The target is a stress-response A/B barrel domain-containing protein from Clostridia, or possibly one domain of it. Its site is mostly helical, mixing acidic, polar and hydrophobic side chains beside a strand and a loop. The binder is a nanobody, with loops CDR1, CDR2 and CDR3 set on a framework. Every structure and binding outcome here is computed, and none comes from measurement.

Target sequence: MTHHIIVKFLDTVSNKEELISQIDVLFSHATEIPGIQHVQTFSSCIDRANRYDLMIKMVFEPEILNVWDSSELHKKWKDDFGKYLAAKTIFDC

Starting nanobody: QVQLQESGGGLVQAGGSLRLSCAASGRTSSIYAMGWFRQAPGTEREFVAAINWQHGRTYYADSVKGRFTISIDKAKNTVYLQMNSLKPEDTAVYYCAANVYGNGIRGYDYWGQGTQVTVSS

Backbone model:
Amino acid sequence: MTHHIIVKFLDTVSNKEELISQIDVLFSHATEIPGIQHVQTFSSCIDRANRYDLMIKMVFEPEILNVWDSSELHKKWKDDFGKYLAAKTIFDC
Amino acid sequence: QVQLQESGGGLVQAGGSLRLSCAASGRTSSIYAMGWFRQAPGTEREFVAAINWQHGRTYYADSVKGRFTISIDKAKNTVYLQMNSLKPEDTAVYYCAANVYGNGIRGYDYWGQGTQVTVSS
């Protein structure tokens, strides 16, 4: 399956590109987790209403979702970056 | 340990160009990202640009987009900052930085000593 984390940053974030670069570094480690086959980050390219800022795409089988949820990387994602998010949406397909 | 050495700073007239270089040495195989930051006297250090070392994706502060370009030469362990259309507000000490710890998510672990860029009007 393909797991998508789609986020909108708080309007108070002044260094959005720096923040995205740090998230990209974090998720570059995701393929070190057994069962995560691919990871890629996508910056939003259109600055208009109803757009989020960043999408993180990960490829893994559905049973790996629990491994991801309990991983140290997932904990770091929430602990270090959660405070910058106005919204977060998950899409699995 | 990673050591970073900047070069290429100097005095340039507004509208001019400079190319900064940052050579990395030591345990460079553990570098995940490199970036450029700048600081003018009496101000906070500000992000300029970054590049992911694995896949080459680049990031820029809004104030420099379209004027500055970050690039790498992995064979030389060197990151570059091409600065075009320079303005007096670009005057600062420019620092090269490296993110080398897999567990560290809060920015850069190693820093160069800085190189002065002065843009005269």
């Amino acid at each position: 399956m393909t797991h998508h984390i789609i986020v909108k940053f708080l309007d108070t974030v002044s260094n959005k590109e720096e923040l995205i670069s740090q998230i990209d570094v974090l998720f570059s480690h995701a393929t070190e987790i057994p069962g995560i086959q691919h990871v890629q980050t996508f910056s939003s390219c259109i600055d208009r209403a109803n757009r989020y800022d960043l999408m993180i795409k990960m490829v893994f089988e559905p049973e790996i979702l629990n491994v991801w949820d309990s991983s140290e990387l997932h904990k770091k994602w929430k602990d270090d970056f959660g405070k910058y998010l106005a919204a977060k949406t998950i899409f699995d397909c | 340990q990673v050591q970073l050495q900047e070069s290429g700073g100097g005095l340039v007239q507004a509208g001019g160009s400079l190319r900064l270089s940052c050579a990395a040495s030591g345990r460079t195989s553990s570098i995940y990202a490199m970036g450029w930051f700048r600081q003018a006297p009496g101000t906070e250090r500000e992000f300029v640009a970054a590049i992911n070392w694995q896949h080459g994706r680049t990031y820029y502060a809004d104030s420099v987009k379209g004027r500055f370009t970050i690039s790498i030469d992995k064979a030389k362990n060197t990151v570059y900052l091409q600065m075009n259309s320079l303005k007096p507000e670009d005057t600062a000490v420019y620092y090269c930085a490296a993110n080398v710890y897999g567990n560290g998510i809060r920015g850069y672990d190693y820093w160069g000593q800085g190189t002065q860029v002065t843009v005269s009007s």

Residues are numbered sequentially along each chain, not by an antibody scheme. All edits are in the binder. Each mutant is made from and compared with the current lead, initially the starting nanobody.

What does Y59R do to affinity for the target?

Prediction: It reduces it greatly. In CDR2, Y59 lies against target E17, I20, S21 and D24 and hydrogen-bonds to D24. With arginine, no reliable complex emerges. A positive charge seemingly cannot replace the ring and hydroxyl, even beside acidic residues.

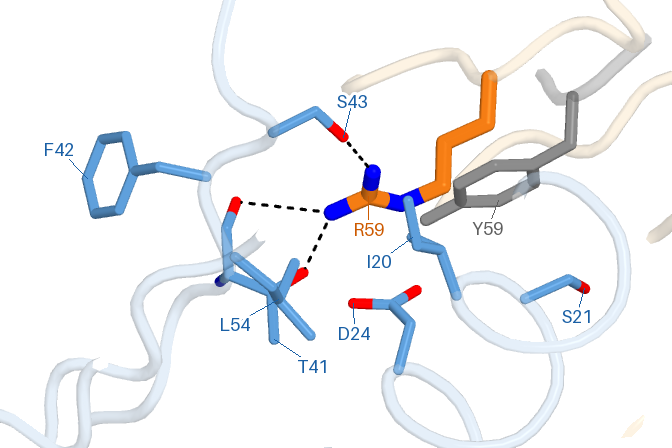
Y59R near target I20, S21 and D24, with the old side chain gray, the new one orange and target residues blue. Dashes in these pictures mark polar contacts in a single prediction; the text follows the consensus of the predictions, so the two can differ.

Is Y59L with N103V favourable or unfavourable for binding?

Prediction: Strongly unfavourable. Leucine lacks the hydroxyl that Y59 offers target D24, while N103 in CDR3 only grazes target K76. The mutant has no dependable placement. Position 59 is the likelier cause, though the edits are not separated.

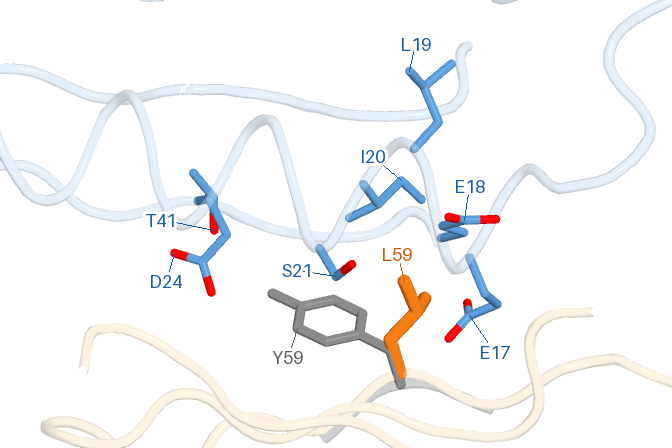
Y59L overlaid on the lead's pose, near target E17, I20, S21 and D24.

How do R57K and R106S alter the way the binder recognises the target?

Prediction: Recognition improves. In CDR2, lysine keeps the hydrogen bond that R57 makes to the backbone of target T41, though not the one to its side chain. In CDR3, R106 brushes target Q22, whereas serine makes no lasting contact. Binder N99 now meets target V25. Neither edit can be credited alone, and both enter the current lead.

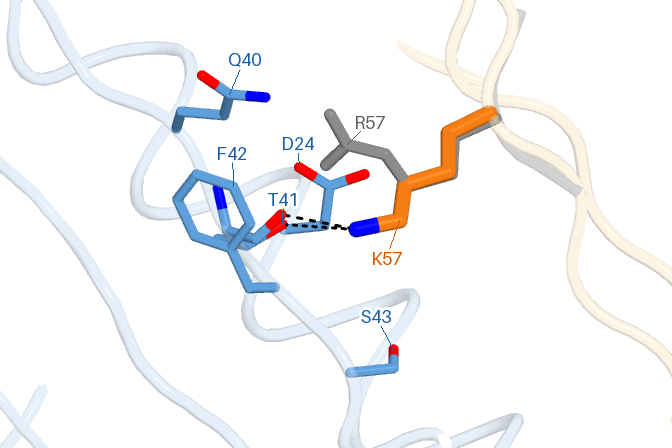
R57K near target D24, T41 and S43.

What happens to affinity with K57R and Y101V?

Prediction: It stays about the same. Arginine hydrogen-bonds to target S43 instead of the T41 backbone. In CDR3, Y101 rests against target H29, while valine only skims target E32. Both positions appear to allow some variation, unless the effects cancel. Neither edit is kept.

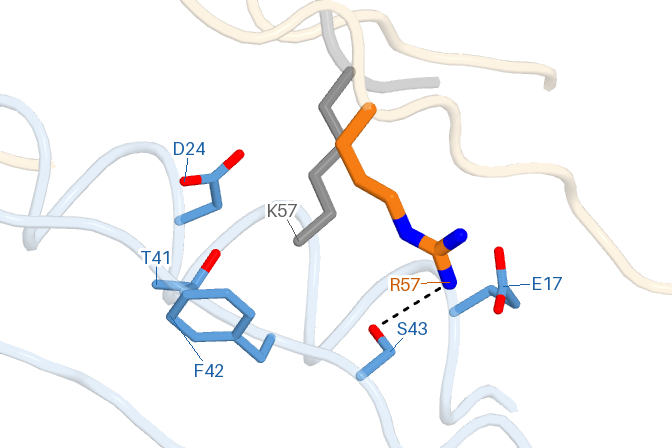
K57R near target T41, F42 and S43.

State whether Y59I with Y101L is favourable or unfavourable for binding.

Prediction: Unfavourable. Isoleucine still covers target E17, I20 and S21 but loses D24, and L101 hardly reaches target H29. In the framework, Y60 loses its backbone hydrogen bond to target E17, and D62 comes close to that same acid. Lost bonds and charge repulsion may both contribute.

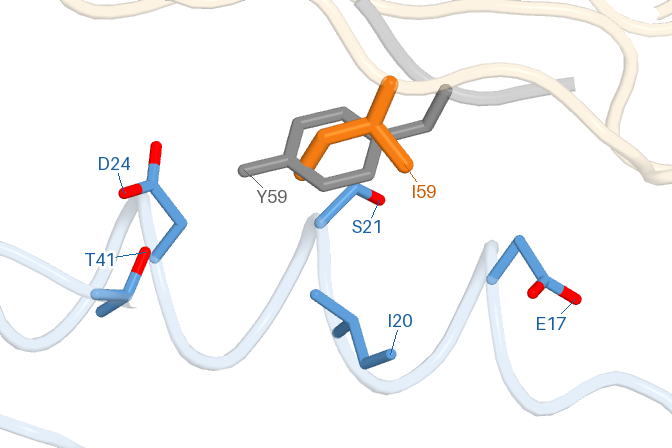
Y59I near target E17, I20, S21 and D24.

How does K57T change recognition of the target?

Prediction: Recognition worsens sharply. K57 hydrogen-bonds to the backbone of target T41, and with threonine the binder finds no convincing position. Lysine and arginine both reach this part of the target, so length, positive charge or both probably matter.

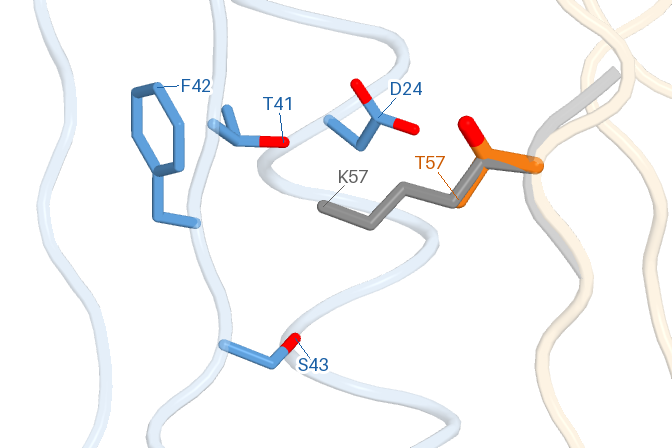
K57T overlaid on the lead's pose, near target T41 and S43.

What do N52S and Y59Q do to affinity?

Prediction: They lower it greatly. In CDR2, N52 hydrogen-bonds to target D24 and S28, and Y59 also bonds to D24. The complex becomes uncertain although both replacements are polar. Serine may be too short, and glutamine lacks the ring's broad surface, but their effects cannot be told apart.

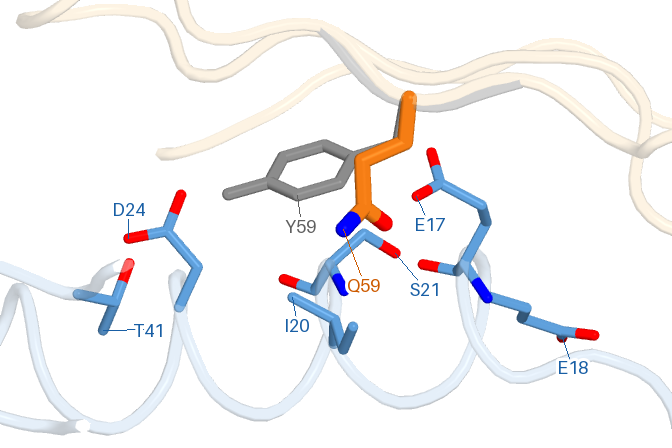
Y59Q overlaid on the lead's pose, near target I20, S21 and D24.

Is Y59I with Y101V favourable or unfavourable?

Prediction: Very unfavourable for binding. The tyrosines that meet target D24 and H29 are both removed, and no trustworthy arrangement results. Y101V has already appeared in a neutral mutant, so suspicion falls mainly on Y59I.

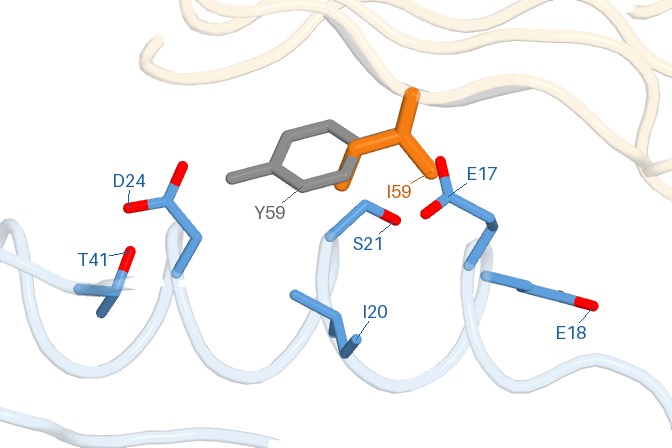
Y59I overlaid on the lead's pose, near target E17, I20, S21 and D24.

How does Y101F affect recognition?

Prediction: Recognition is essentially unchanged. The ring shifts from target H29 to target E32. Binder N99 gains a hydrogen bond to H29 and K57 one to target S43, while framework F47 leaves target N15. The hydroxyl at 101 looks dispensable, but the current lead stays as it is.

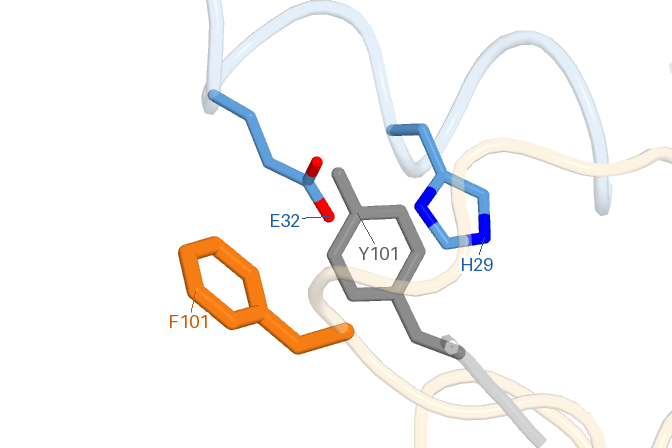
Y101F near target H29 and E32.

What is the effect of Y32L and N52Y on affinity?

Prediction: It falls steeply. In CDR1, Y32 leans on target H29 and hydrogen-bonds to target E32, a bond leucine cannot make. Tyrosine at 52 puts a large ring where a small amide bonds to target D24 and S28. The mutant has no reliable docking, and either edit could be responsible.

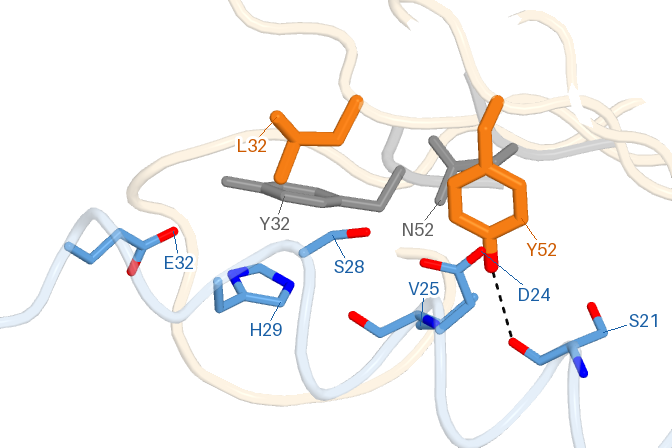
Y32L and N52Y near target D24, S28, H29 and E32.

State whether Y32D with Q54L is favourable or unfavourable for binding.

Prediction: Strongly favourable. Aspartate gives up the tyrosine's bond to target E32, but hydrogen-bonds to target H29 and also touches target V25. In CDR2, Q54 has no steady partner, whereas leucine settles against H29. Binder H55 gains a hydrogen bond to target S28, and the G104 backbone one to target K76, while N99 leaves V25.

A histidine ring can plausibly accommodate both a carboxylate partner and a hydrophobic neighbour, though the credit cannot be divided. Both edits join the current lead.

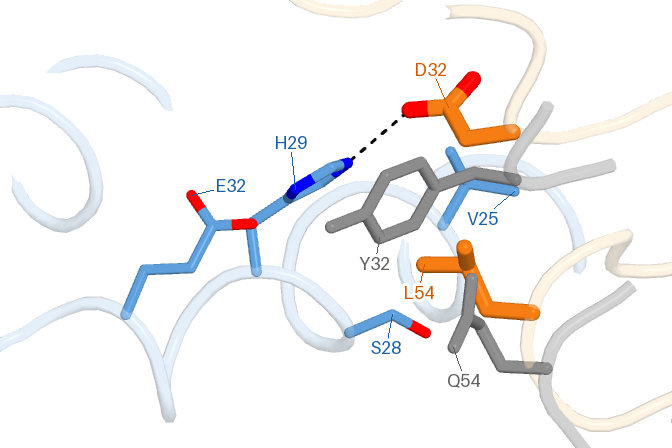
Y32D and Q54L near target V25, S28, H29 and E32.

How does L54Y alter recognition?

Prediction: Recognition worsens. Tyrosine keeps the contact with target H29 and extends to target S28, but neighbouring binder H55 loses its hydrogen bond to S28. The larger ring may disturb the loop's fit despite covering more of the target.

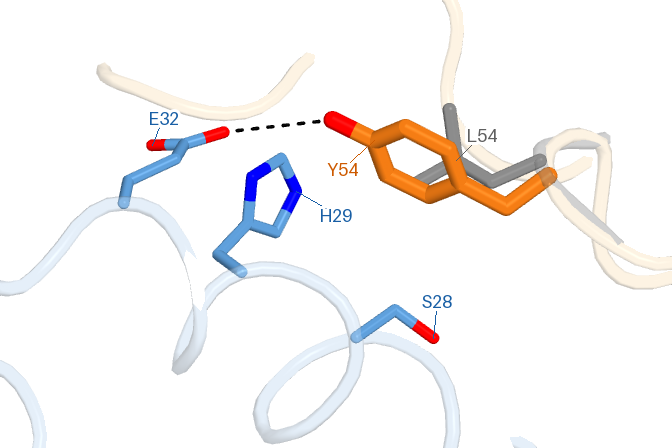
L54Y near target S28, H29 and E32.

What does Y59E do to affinity?

Prediction: It reduces it severely. Y59 covers target I20, S21 and D24 and donates a hydrogen bond to D24. Glutamate leaves no credible complex. It probably repels D24, besides lacking the ring and hydroxyl like the other replacements here.

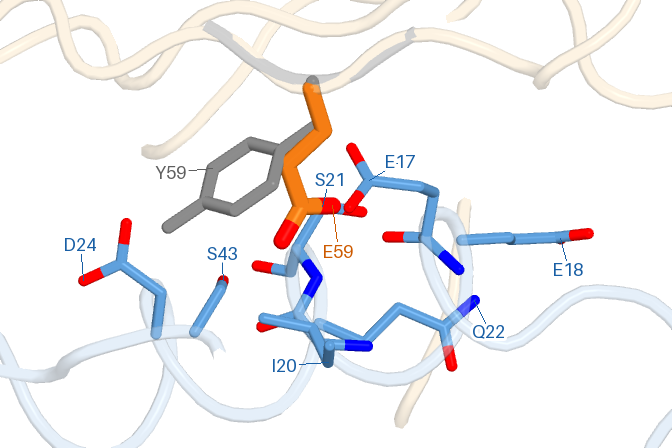
Y59E overlaid on the lead's pose, near target E17, I20, S21 and D24.

Are Y59L and S106F together favourable or unfavourable for binding?

Prediction: Highly unfavourable. In the current lead, S106 hydrogen-bonds to target D80 and sits against D80 and F81. The edits remove both that hydroxyl and the one Y59 presents to target D24, and the binder's placement becomes doubtful. Since losing Y59 is repeatedly costly, this says little about phenylalanine at 106.

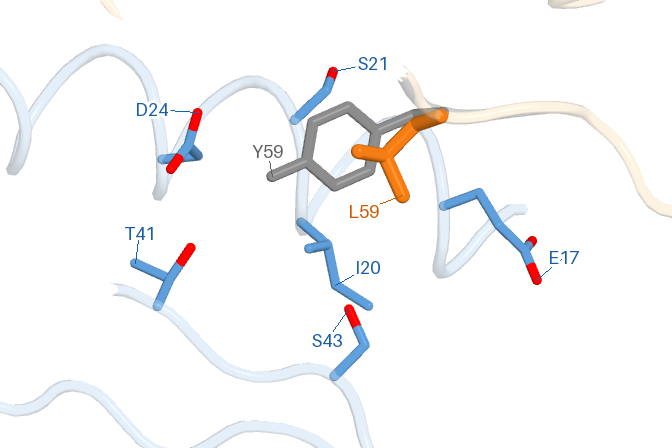
Y59L near target E17, I20, S21 and D24.

How does S106A change the way the binder recognises the target?

Prediction: Recognition stays about the same. Alanine still touches target D80, but the hydrogen bond to it and the contact with target F81 disappear, as does the bond from the binder's G104 backbone to target K76. These contacts apparently contribute little. The current lead keeps serine.

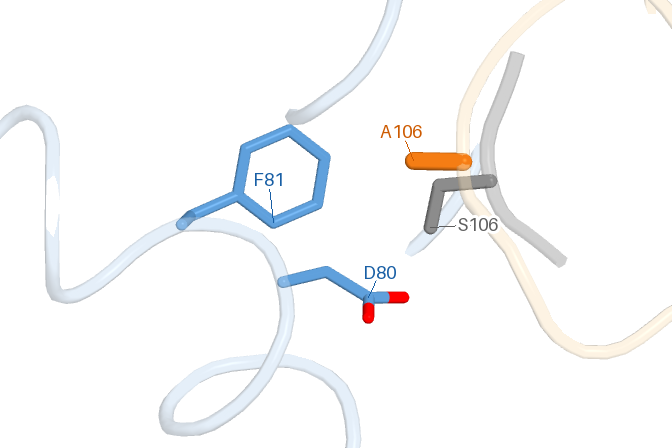
S106A near target D80 and F81.

What do D32E and A50V do to affinity?

Prediction: They reduce it. The binder's longer E32 still touches target V25 and hydrogen-bonds to H29, but no longer nestles against the histidine. Position 50 in CDR2 only grazes target S21 with either side chain. In CDR3, G104 loses its bond to target K76 and S106 leaves target D80, while I105 meets target F81. Added bulk at either edited position may shift the binder.

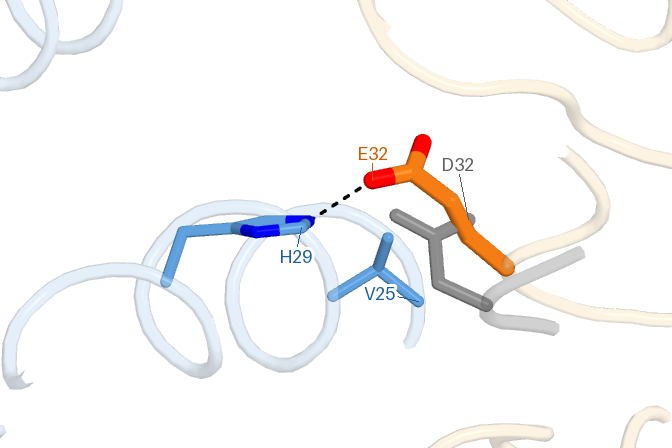
D32E near target V25 and H29.

State whether H55N is favourable or unfavourable for binding.

Prediction: Favourable. In CDR2, H55 hydrogen-bonds to target D24 and S28. Asparagine keeps only D24, while binder K57 gains a hydrogen bond to the side chain of target T41. The smaller amide may let the loop sit better, and the S28 bond looks expendable, so its loss need not explain the L54Y result. H55N enters the current lead.

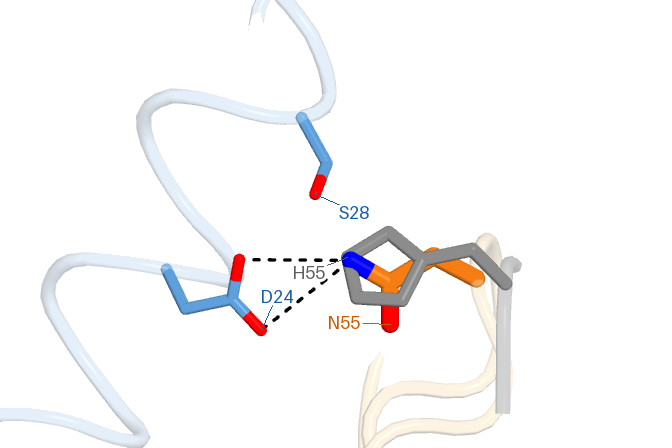
H55N near target D24 and S28.

How does N52R affect recognition?

Prediction: Recognition becomes much worse. N52 hydrogen-bonds to target D24 and S28 and lies against target V25. With arginine, no dependable complex forms. Although its charge complements D24, the long side chain probably cannot reproduce the amide's close fit.

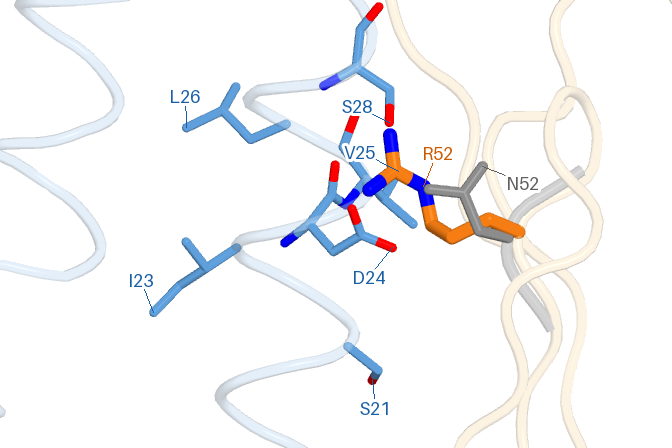
N52R overlaid on the lead's pose, near target D24, V25 and S28.

What happens to affinity with D32Y and S106Y?

Prediction: It drops greatly. Y32 still touches target H29 but loses the hydrogen bond to it and the contact with target V25. Y106 spreads over target Q22, D80 and F81 without serine's hydrogen bonding to D80. Binder N52 also leaves V25, and L54 leaves H29. The bulky rings may push the surfaces out of register, though neither is tested alone.

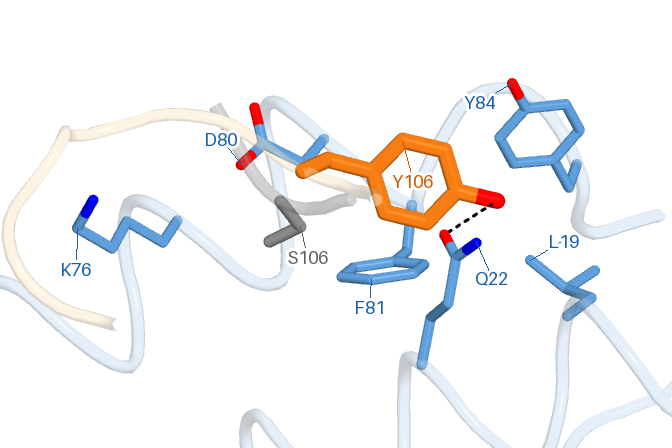
S106Y near target Q22, D80 and F81.

The best design overall is the H55N mutant, which carries Y32D, Q54L, H55N, R57K and R106S. It is predicted to bind far better than the starting nanobody, and its modelled interface is confident.

Final nanobody: QVQLQESGGGLVQAGGSLRLSCAASGRTSSIDAMGWFRQAPGTEREFVAAINWLNGKTYYADSVKGRFTISIDKAKNTVYLQMNSLKPEDTAVYYCAANVYGNGISGYDYWGQGTQVTVSS

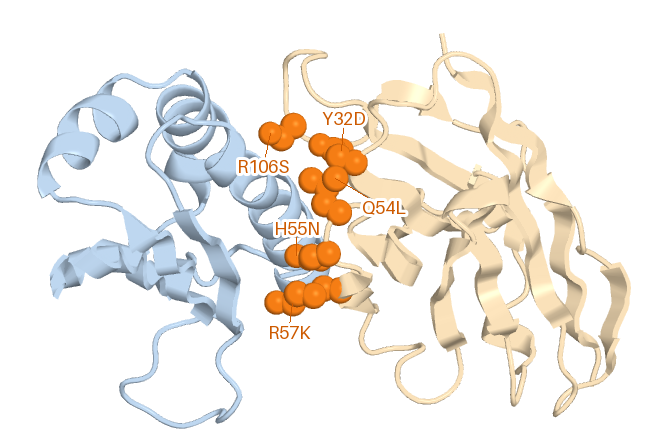
The final complex, with the target pale blue, the binder pale orange and side chains that differ from the start as orange spheres.

The predictions favour a binder whose CDR2 fits closely around target D24. They call for tyrosine at 59, with its ring over target I20 and S21 and its hydroxyl on D24, and compact amides at 52 and 55. Position 57 suits a long, positive side chain reaching target T41. Around target H29, the favoured pairing is a short acid at 32 and leucine at 54. Framework F37, F47, Y60 and K65 meet the patch around target E17 and E18, including a salt bridge from K65 to E17, but their importance is untested. CDR3 seems more forgiving, accepting phenylalanine or tyrosine at 101 and small serine or alanine at 106, beside target D80.

The predictions argue against replacing Y59 or N52, shortening 57 to threonine, or putting tyrosine at 54. Extra bulk at 32, 50 or 106 is also suspect, although that evidence comes only from paired edits.